Fitting a minibinder to a pyridoxamine 5'-phosphate oxidase domain

The surface this binder covers is a patch of small, mostly nonpolar side chains on beta strands, together with loops and helices that supply a leucine, aromatic rings and several positive charges. It belongs to a pyridoxamine 5'-phosphate oxidase N-terminal domain-containing protein from Actinomycetota.

Target sequence: MMALDVDDLSDEVLEFLRERHLATLTTLRTDGSPHVVAVGFSYDPDAKVARVITWATSQKAVNAGRMAAAGQRAAVSQVDGGRWLTLEGRVRLVTDPEQVRPGIEGYARRYREPKERDDRAVVEIDVDKILGRG

The starting design is a helical minibinder of 78 residues: HETKEEKKEKKKLREKLLDAMINAEENEKATDHPTVMGALHLLQNYGKELSPAFLRFLIAAVKKLKKELDEADAKAAQ

The predicted pose of the binder on its target:
């Protein structure tokens, strides 16, 4: 209905995903209730991965790690007036330096150079569904 | 009907609000705080309609929240 083709996103949608917009990330707490927080994110349309940089002990990271083991799905949603996108898919947490680097670079390209942290982690969503209009 | 100059001023203020929220998010307690979530909701759904005065109010509110959270964290670490 409002679902976009993740393999064929328009230039307008791709530009909207590059513009500086904050978003909300929805993960699940242990009791299944939603945890909804403001985030920055980057999207790689070739790999189809949305990346939220964080640190290993943050609530969103803890949720993502547990959700990954259960095969659960997360969502990130950005809105700008009549334009909106929700990116959905299975979530994972990555902490290895080589795996976190793309998220750090994507954040820097979109927002600003992130604070250095010894405990850097990235919530990654393997996006298989995009809803909205750009 | 807004002029080009008025649109540019409002866009600059929306960018400053975004920057203030990005900075506040370095403290995790800000990321689901009503001040940040409210500002995000307003920016997302009504951003182009927000007056410069209201945008300045939101920027100040987000910065105040960040300062208060950081001060609380510093006291807890003592």
């Amino acid at each position: 209905m409002m679902a976009l083709d993740v393999d064929d996103l328009s230039d307008e949608v791709l530009e909207f995903l590059r513009e500086r917009h904050l978003a909300t990330l929805t993960t699940l707490r242990t009791d299944g209730s939603p945890h909804v927080v403001a985030v920055g994110f980057s999207y790689d349309p070739d790999a189809k991965v949305a990346r939220v940089i964080t640190w290993a002990t943050s609530q969103k990271a803890v949720n993502a790690g547990r959700m990954a083991a259960a095969g659960q799905r997360a969502a990130v949603s950005q809105v700008d007036g009549g334009r909106w996108l929700t990116l959905e898919g299975r979530v994972r947490l990555v902490t290895d330096p080589e795996q976190v680097r793309p998220g750090i670079e994507g954040y820097a390209r979109r927002y600003r150079e992130p604070k250095e942290r010894d405990d850097r982690a990235v919530v990654e969503i393997d996006v298989d569904k995009i809803l909205g209009r750009g | 009907h807004e002029t080009k100059e008025e649109k540019k001023e409002k866009k600059k203020l929306r960018e400053k609000l975004l920057d203030a929220m990005i900075n506040a998010e370095e403290n995790e307690k800000a990321t689901d705080h009503p001040t940040v979530m409210g500002a995000l909701h307003l920016l997302q759904n009504y951003g182009k309609e927000l007056s410069p005065a209201f945008l300045r109010f939101l920027i100040a509110a987000v910065k105040k929240l960040k300062k208060e959270l950081d001060e609380a964290d510093a006291k807890a670490a003592q």

The binder's first helix lies against the target's Leu22 and forms salt bridges with its Arg20 and Arg112. The following loop meets target Trp55, Ser58 and Gln59, and binder Thr31 makes a backbone hydrogen bond with target Ala38. The second helix extends from target Val37 to Val79 and Gly81.

All structures and effects on binding described here come from computation, with no experiment behind them. Each variant is made from, and compared with, the best design so far, called the template.

Variant 1. L40F replaces a second-helix leucine that rests against the target's Leu22 and Ala38. The variant is predicted to be a worse binder than the template. The ring keeps those neighbours and reaches target Ala23 and Thr24, but binder Thr31 loses its backbone hydrogen bond to Ala38. The added bulk may push the backbones apart.

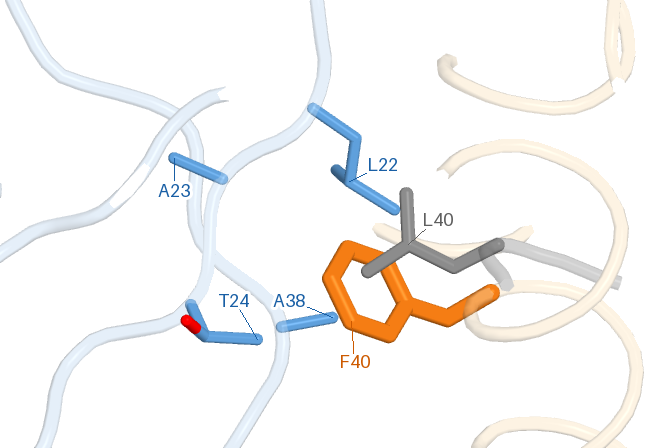
L40F, with the old side chain in gray, the new one in orange, and target Leu22, Ala23, Thr24 and Ala38 in blue. Dashes in these pictures mark polar contacts in a single prediction; some don't hold up in repeat predictions, and the text doesn't count them.

Variant 2. A53E puts a charge on the third helix, where alanine has no lasting contact with the target. Against the template, computed binding comes out about equal. The glutamate finds no partner either, which probably explains the indifference, and the replacement is not kept.

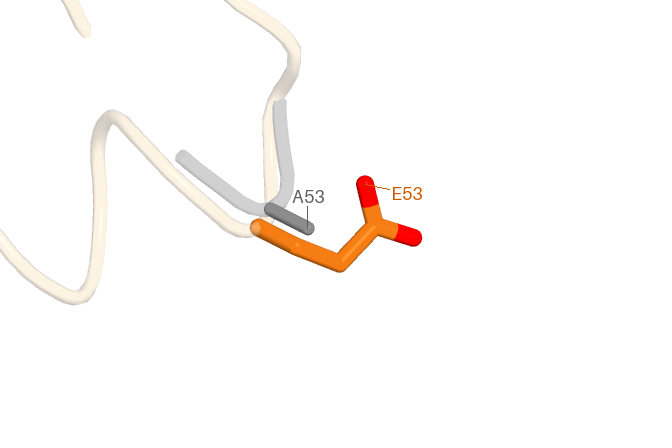
A53E, with no target residue near enough to show.

Variant 3. L18Q and I22D make two first-helix positions polar. Leu18 touches target Arg20 and Leu22, while Ile22 touches target Leu22, Tyr111 and Arg112. With these replacements, the binder is expected to bind less strongly. It cannot be placed reliably on the target. Lost nonpolar cover for Leu22 is a plausible cause, though the two effects cannot be separated.

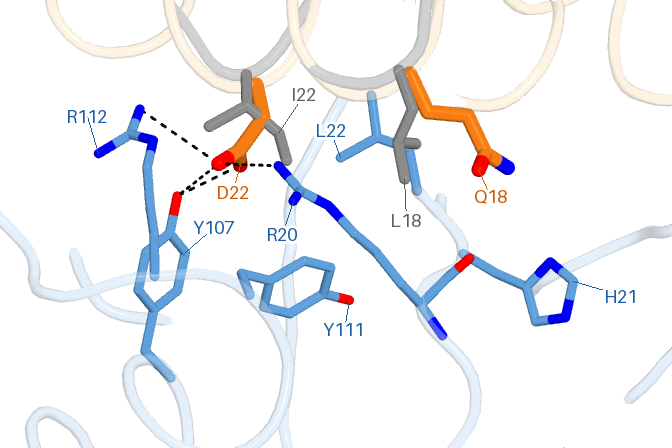
L18Q and I22D near target Arg20, Leu22, Tyr111 and Arg112.

Variant 4. I22E changes only the isoleucine that lies against target Leu22, Tyr111 and Arg112. The model makes this about as good a binder as the template. Glutamate still touches Leu22 and Tyr111, forms salt bridges with target Arg20 and Arg112, and hydrogen-bonds to target Tyr107. However, binder Glu26 loses its own bridge to Arg112. Gains and losses seem to cancel, and Ile22 stays.

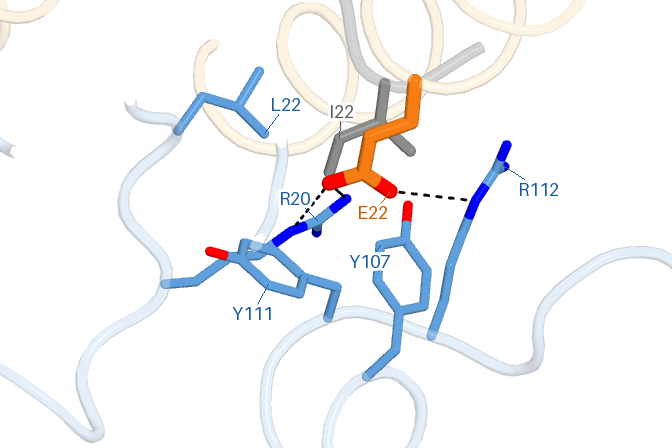
I22E among target Arg20, Leu22, Tyr107, Tyr111 and Arg112.

Variant 5. I22N alters the same isoleucine, and E28M replaces a loop glutamate that touches target Trp55, Ser58 and Gln59 and hydrogen-bonds to the Gln59 backbone. Relative to the template, predicted binding is far worse. No trustworthy bound arrangement emerges. The pair may sacrifice nonpolar packing and a polar anchor at once.

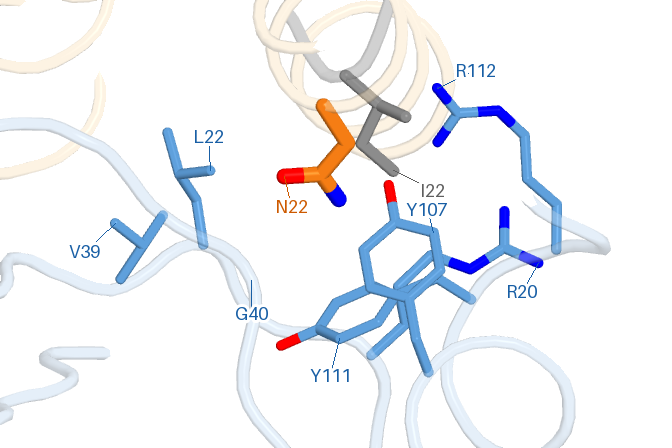
I22N with surrounding target residues, including Leu22, Tyr107, Tyr111 and Arg112.

Variant 6. E28S shortens the loop glutamate beside target Trp55, Ser58 and Gln59. Edited this way, the binder is predicted to hold the target less tightly. Its position is uncertain, but serine is probably too short to reproduce both the packing and the hydrogen bond that glutamate provides.

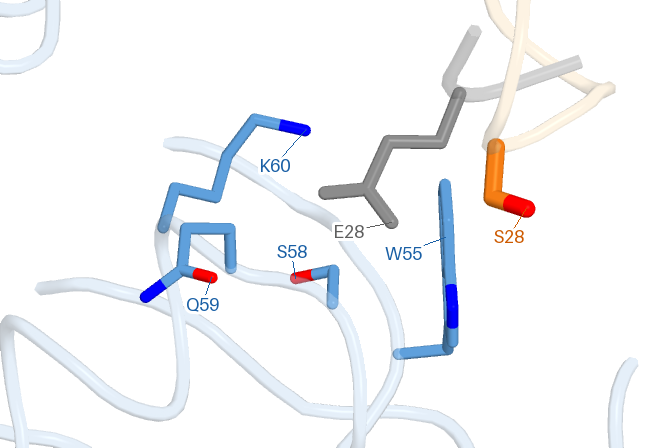
E28S beside target Trp55, Ser58, Gln59 and Lys60.

Variant 7. M21W enlarges a first-helix methionine that touches target Leu22, while E28V removes the glutamate bonded to the backbone of target Gln59. The result is modelled as a far worse binder than the template, with no dependable placement. Valine's side chain cannot make that bond, and tryptophan may crowd Leu22, but either could dominate.

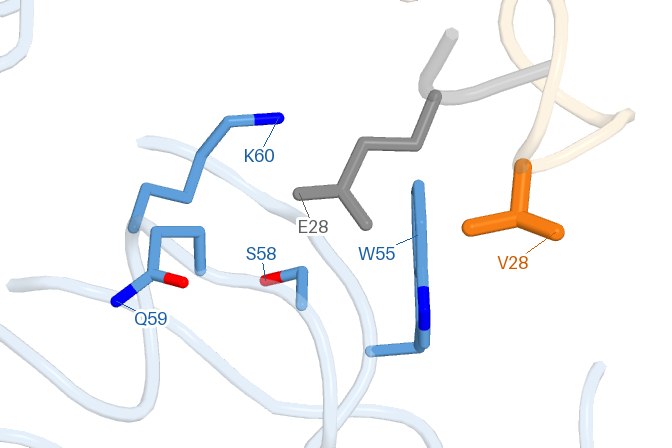
E28V next to target Trp55, Ser58, Gln59 and Lys60.

Variant 8. E28K reverses the charge on that same loop residue. Q44R replaces a second-helix glutamine that touches target Val79 and shares a backbone hydrogen bond with target Gly81. Compared with the template, computed binding is worse, and the new contacts are unresolved. Added positive charge may suit this surface poorly, especially near target Lys60, although neither replacement is tested alone.

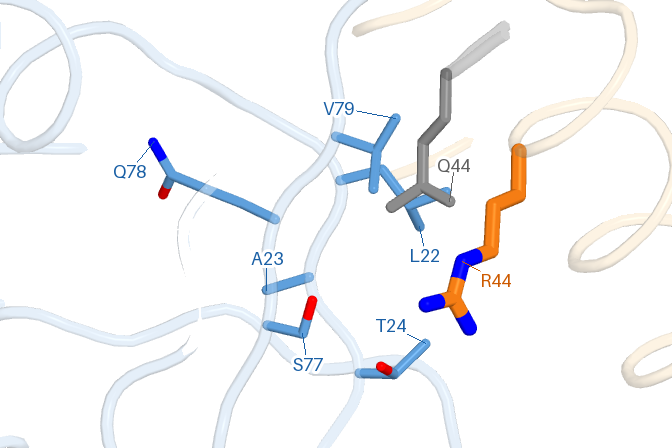
Q44R near target residues including Leu22, Ala23 and Val79.

Variant 9. N23W replaces a first-helix asparagine that just grazes target Arg112, and M37F replaces a second-helix methionine lying on target Val37 and Ala38. Together they are expected to weaken binding. Trp23 still only grazes Arg112, while Phe37 leaves Ala38 and touches target Thr24, Val36 and Val37. The binder also loses the Glu26 salt bridge and the Thr31 backbone bond, suggesting that it shifts to accommodate one or both rings.

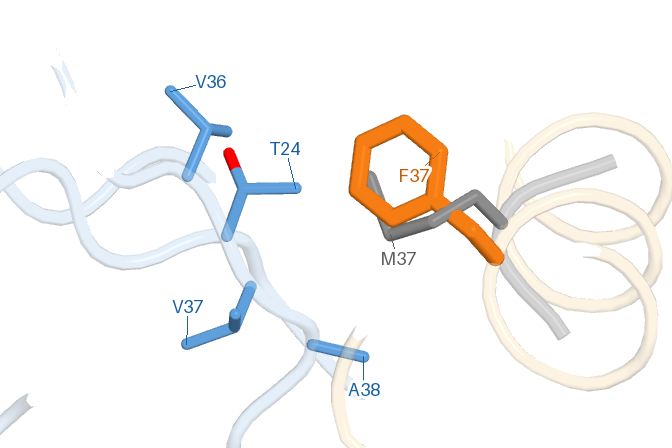
M37F with target Thr24, Val36, Val37 and Ala38.

Variant 10. M37W changes only the methionine over target Val37 and Ala38. This variant is predicted to be a poorer binder than the template. Tryptophan gives up both contacts and meets target Val36 instead. As with phenylalanine, a rigid ring seems unable to settle where the flexible methionine does.

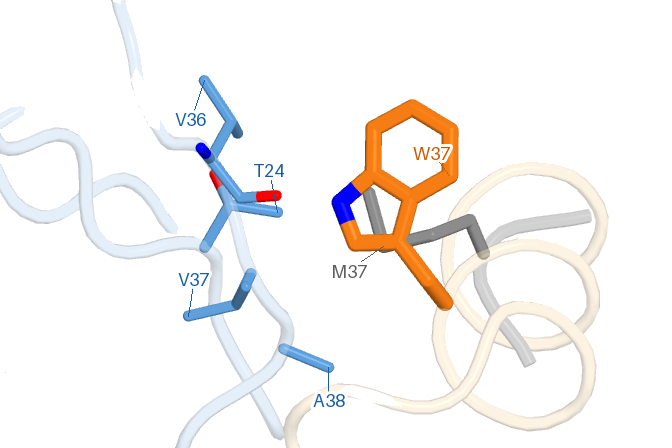
M37W with target Thr24, Val36, Val37 and Ala38.

Variant 11. I22F puts a ring in place of the isoleucine touching target Leu22, Tyr111 and Arg112. Set against the template, modelled binding is worse. Phenylalanine keeps Leu22 and Tyr111 and adds target Gly40 and Tyr107, but leaves Arg112. Isoleucine and the tolerated glutamate both engage that arginine, so this contact may matter more than extra nonpolar area.

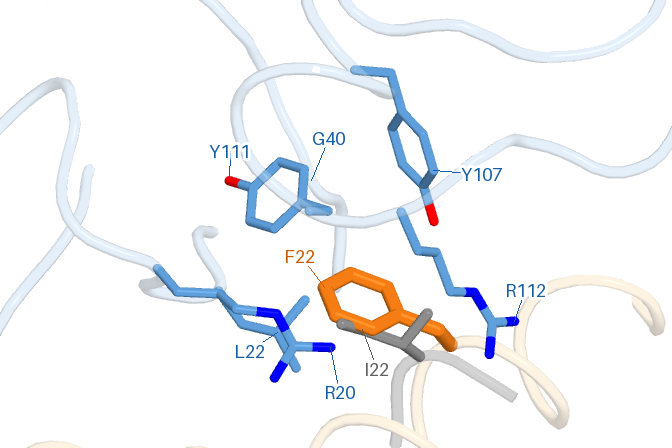
I22F among target residues including Leu22, Gly40, Tyr107, Tyr111 and Arg112.

Variant 12. Q44M replaces the glutamine beside target Val79 and Gly81. With this replacement, the design is expected to bind about as strongly as before. Methionine preserves the Val79 contact and the Gly81 backbone bond, and also touches target Ala23. Its similar length and flexibility probably make it a fair substitute, but the template keeps glutamine.

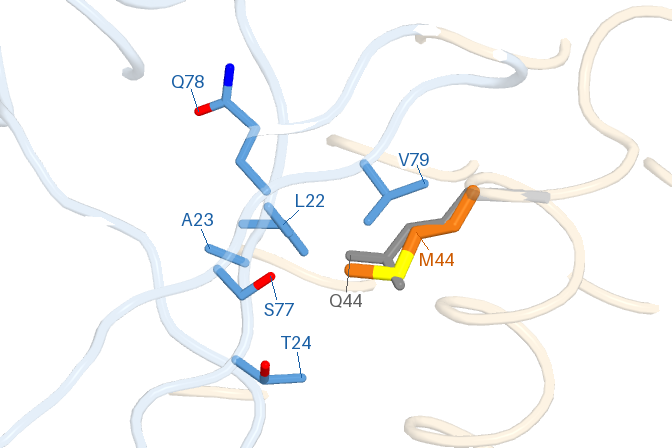
Q44M near target Leu22, Ala23, Thr24, Ser77, Gln78 and Val79.

Variant 13. L44 is the product of Q44L, another nonpolar replacement for the glutamine on target Val79. It is computed to give a worse binder than the template. The complex is too uncertain to read contacts from. Since methionine is tolerated in this template, leucine's shorter, branched shape is a likelier cause than its lack of polarity.

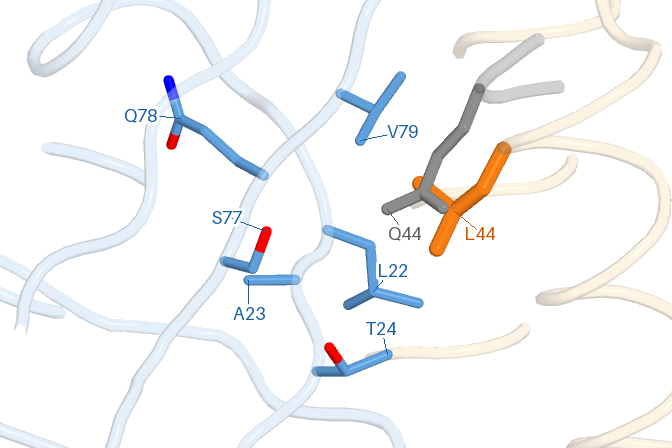
Q44L near target residues including Leu22, Ala23 and Val79.

Variant 14. D32V replaces a loop aspartate that only brushes target His35, Val36 and Val37. Next to the template, predicted binding is worse, and the binder has no well-defined position. Such faint contacts do not explain the loss. Aspartate often supports turns, so valine may alter the loop's shape.

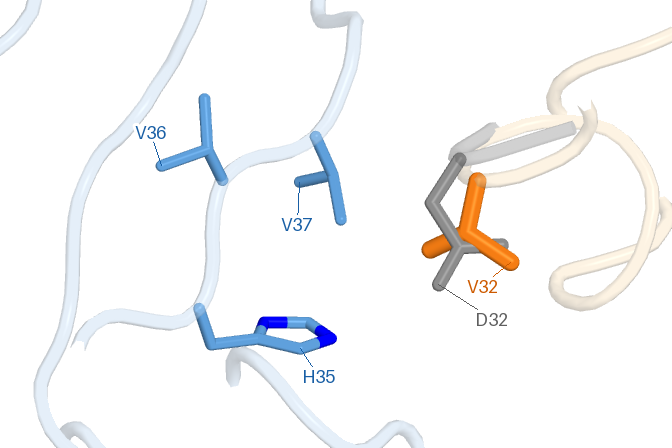
D32V beside target His35, Val36 and Val37.

Variant 15. L40P replaces the second-helix leucine that sits on target Leu22 and Ala38. Carrying this replacement, the design is expected to bind far less strongly. No reliable complex is obtained. Proline lacks the backbone NH that a helix uses for hydrogen bonding, so it probably distorts the helix as well as removing leucine's packing.

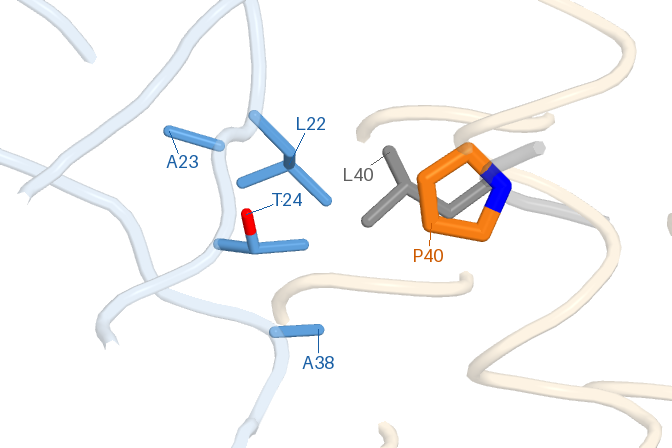
L40P, overlaid on the template's bound position, with target Leu22, Ala23, Thr24 and Ala38.

Variant 16. M21L changes the first-helix methionine on target Leu22, and D73E lengthens a third-helix aspartate with no persistent target contact. The variant is predicted to be a better binder than the template. Leu21 only skims Leu22 and Glu73 has no regular partner, so contacts do not account for the gain. Both replacements could favor the binder's helices, but neither can be credited alone. Both enter the template.

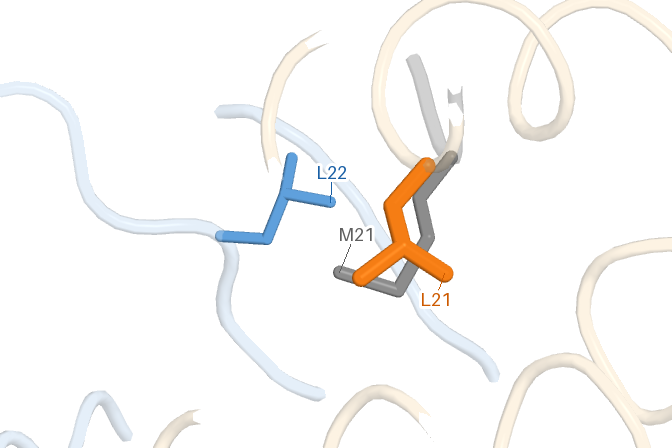
M21L beside target Leu22.

Variant 17. E2D shortens a glutamate in the binder's N-terminal loop, which makes no stable contact with the target. Against the updated template, computed binding is better. Aspartate makes no stable contact either, leaving the improvement without an evident cause at the interface. It is carried forward.

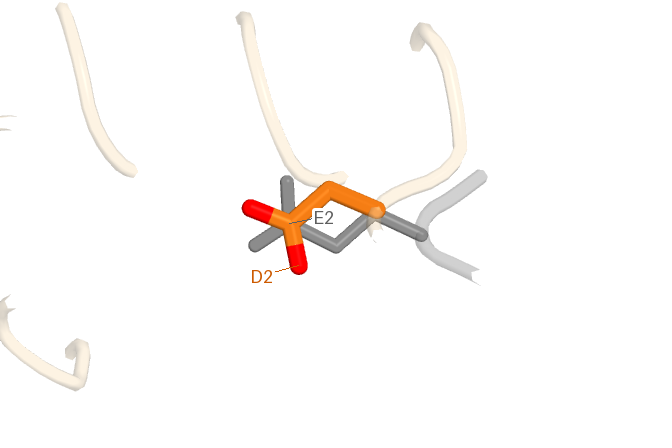
E2D, with no target residue within drawing range.

Variant 18. Q44M is now applied to the current template, where Gln44 hydrogen-bonds to the backbone of target Leu22 in addition to meeting Val79 and Gly81. Edited this way, the binder is predicted to bind less strongly. Methionine again touches target Ala23 and Val79 and keeps the Gly81 bond, and binder Leu40 regains contact with target Ala38. The bond to Leu22 is gone, however, which may explain why a previously neutral replacement now has a cost. Gln44 stays.

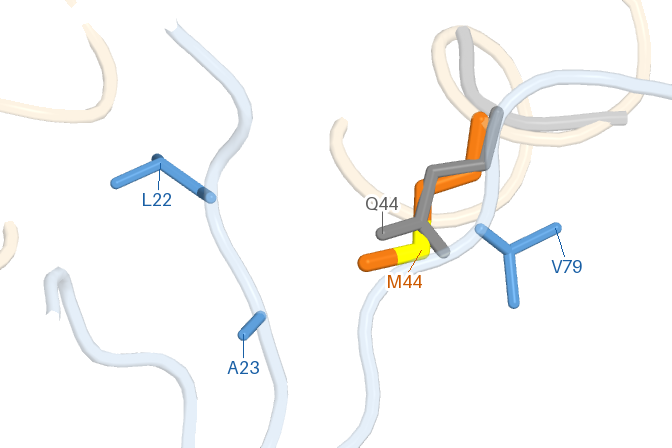
Q44M with target Leu22, Ala23 and Val79.

Variant 19. E25I replaces a first-helix glutamate that, in this template, leans on target Val39. The variant is modelled as a far better binder. Isoleucine touches target Leu22, Ala38 and Val39. Elsewhere, binder Glu15 recovers its salt bridge with target Arg20, while binder Glu28 stops touching target Gln59. Burying a carboxylate among nonpolar groups is costly, so a hydrocarbon side chain probably suits this spot much better. The replacement is kept.

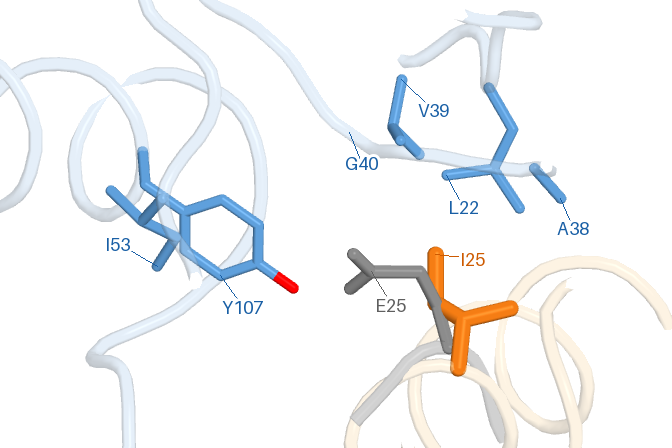
E25I among target Leu22, Ala38, Val39, Gly40, Ile53 and Tyr107.

The best design is variant 19, which carries E2D, M21L, E25I and D73E. Its interface is modelled with confidence, and it is predicted to bind far better than the start.

Final sequence: HDTKEEKKEKKKLREKLLDALINAIENEKATDHPTVMGALHLLQNYGKELSPAFLRFLIAAVKKLKKELDEAEAKAAQ

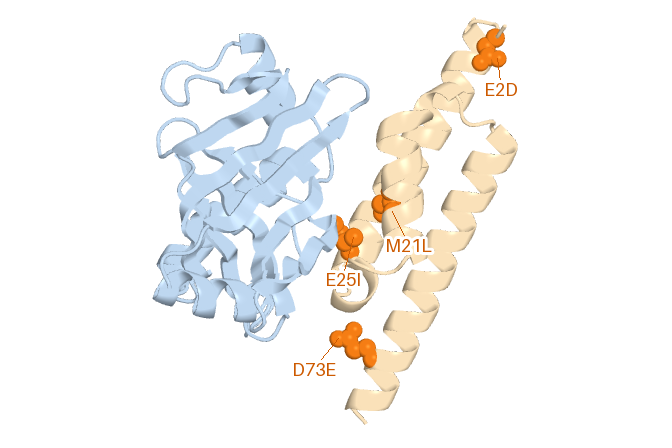
The final complex, with the target in pale blue, the binder in pale orange and the side chains that differ from the start as orange spheres.

For this target, the predictions favor a centre of moderately sized nonpolar side chains. Binder Leu18, Ile22, Ile25 and Leu40 gather around the target's Leu22, while Ile25 and Met37 cover its Ala38. Isoleucine at binder position 25 gives the clearest gain. Position 22 also accepts glutamate, which can reach the nearby arginines.

Around that centre, they favor acidic residues facing the target's positive charges: binder Glu15 and Asp19 with Arg20, Glu26 with Arg112, and Glu28 with Lys60. They also favor preserving hydrogen bonds to the target's backbone, from binder Thr31 to Ala38 and from binder Gln44 to Leu22 and Gly81, and keeping Asp32 in the binder's loop.

The predictions disfavor aromatic rings at binder positions 22, 37 and 40, proline at 40 and leucine at 44. Every variant that replaces Glu28 also fares worse, though only serine is tested alone. The favored binder covers the nonpolar patch snugly, with side chains compact enough to leave the surrounding salt bridges and backbone hydrogen bonds in place.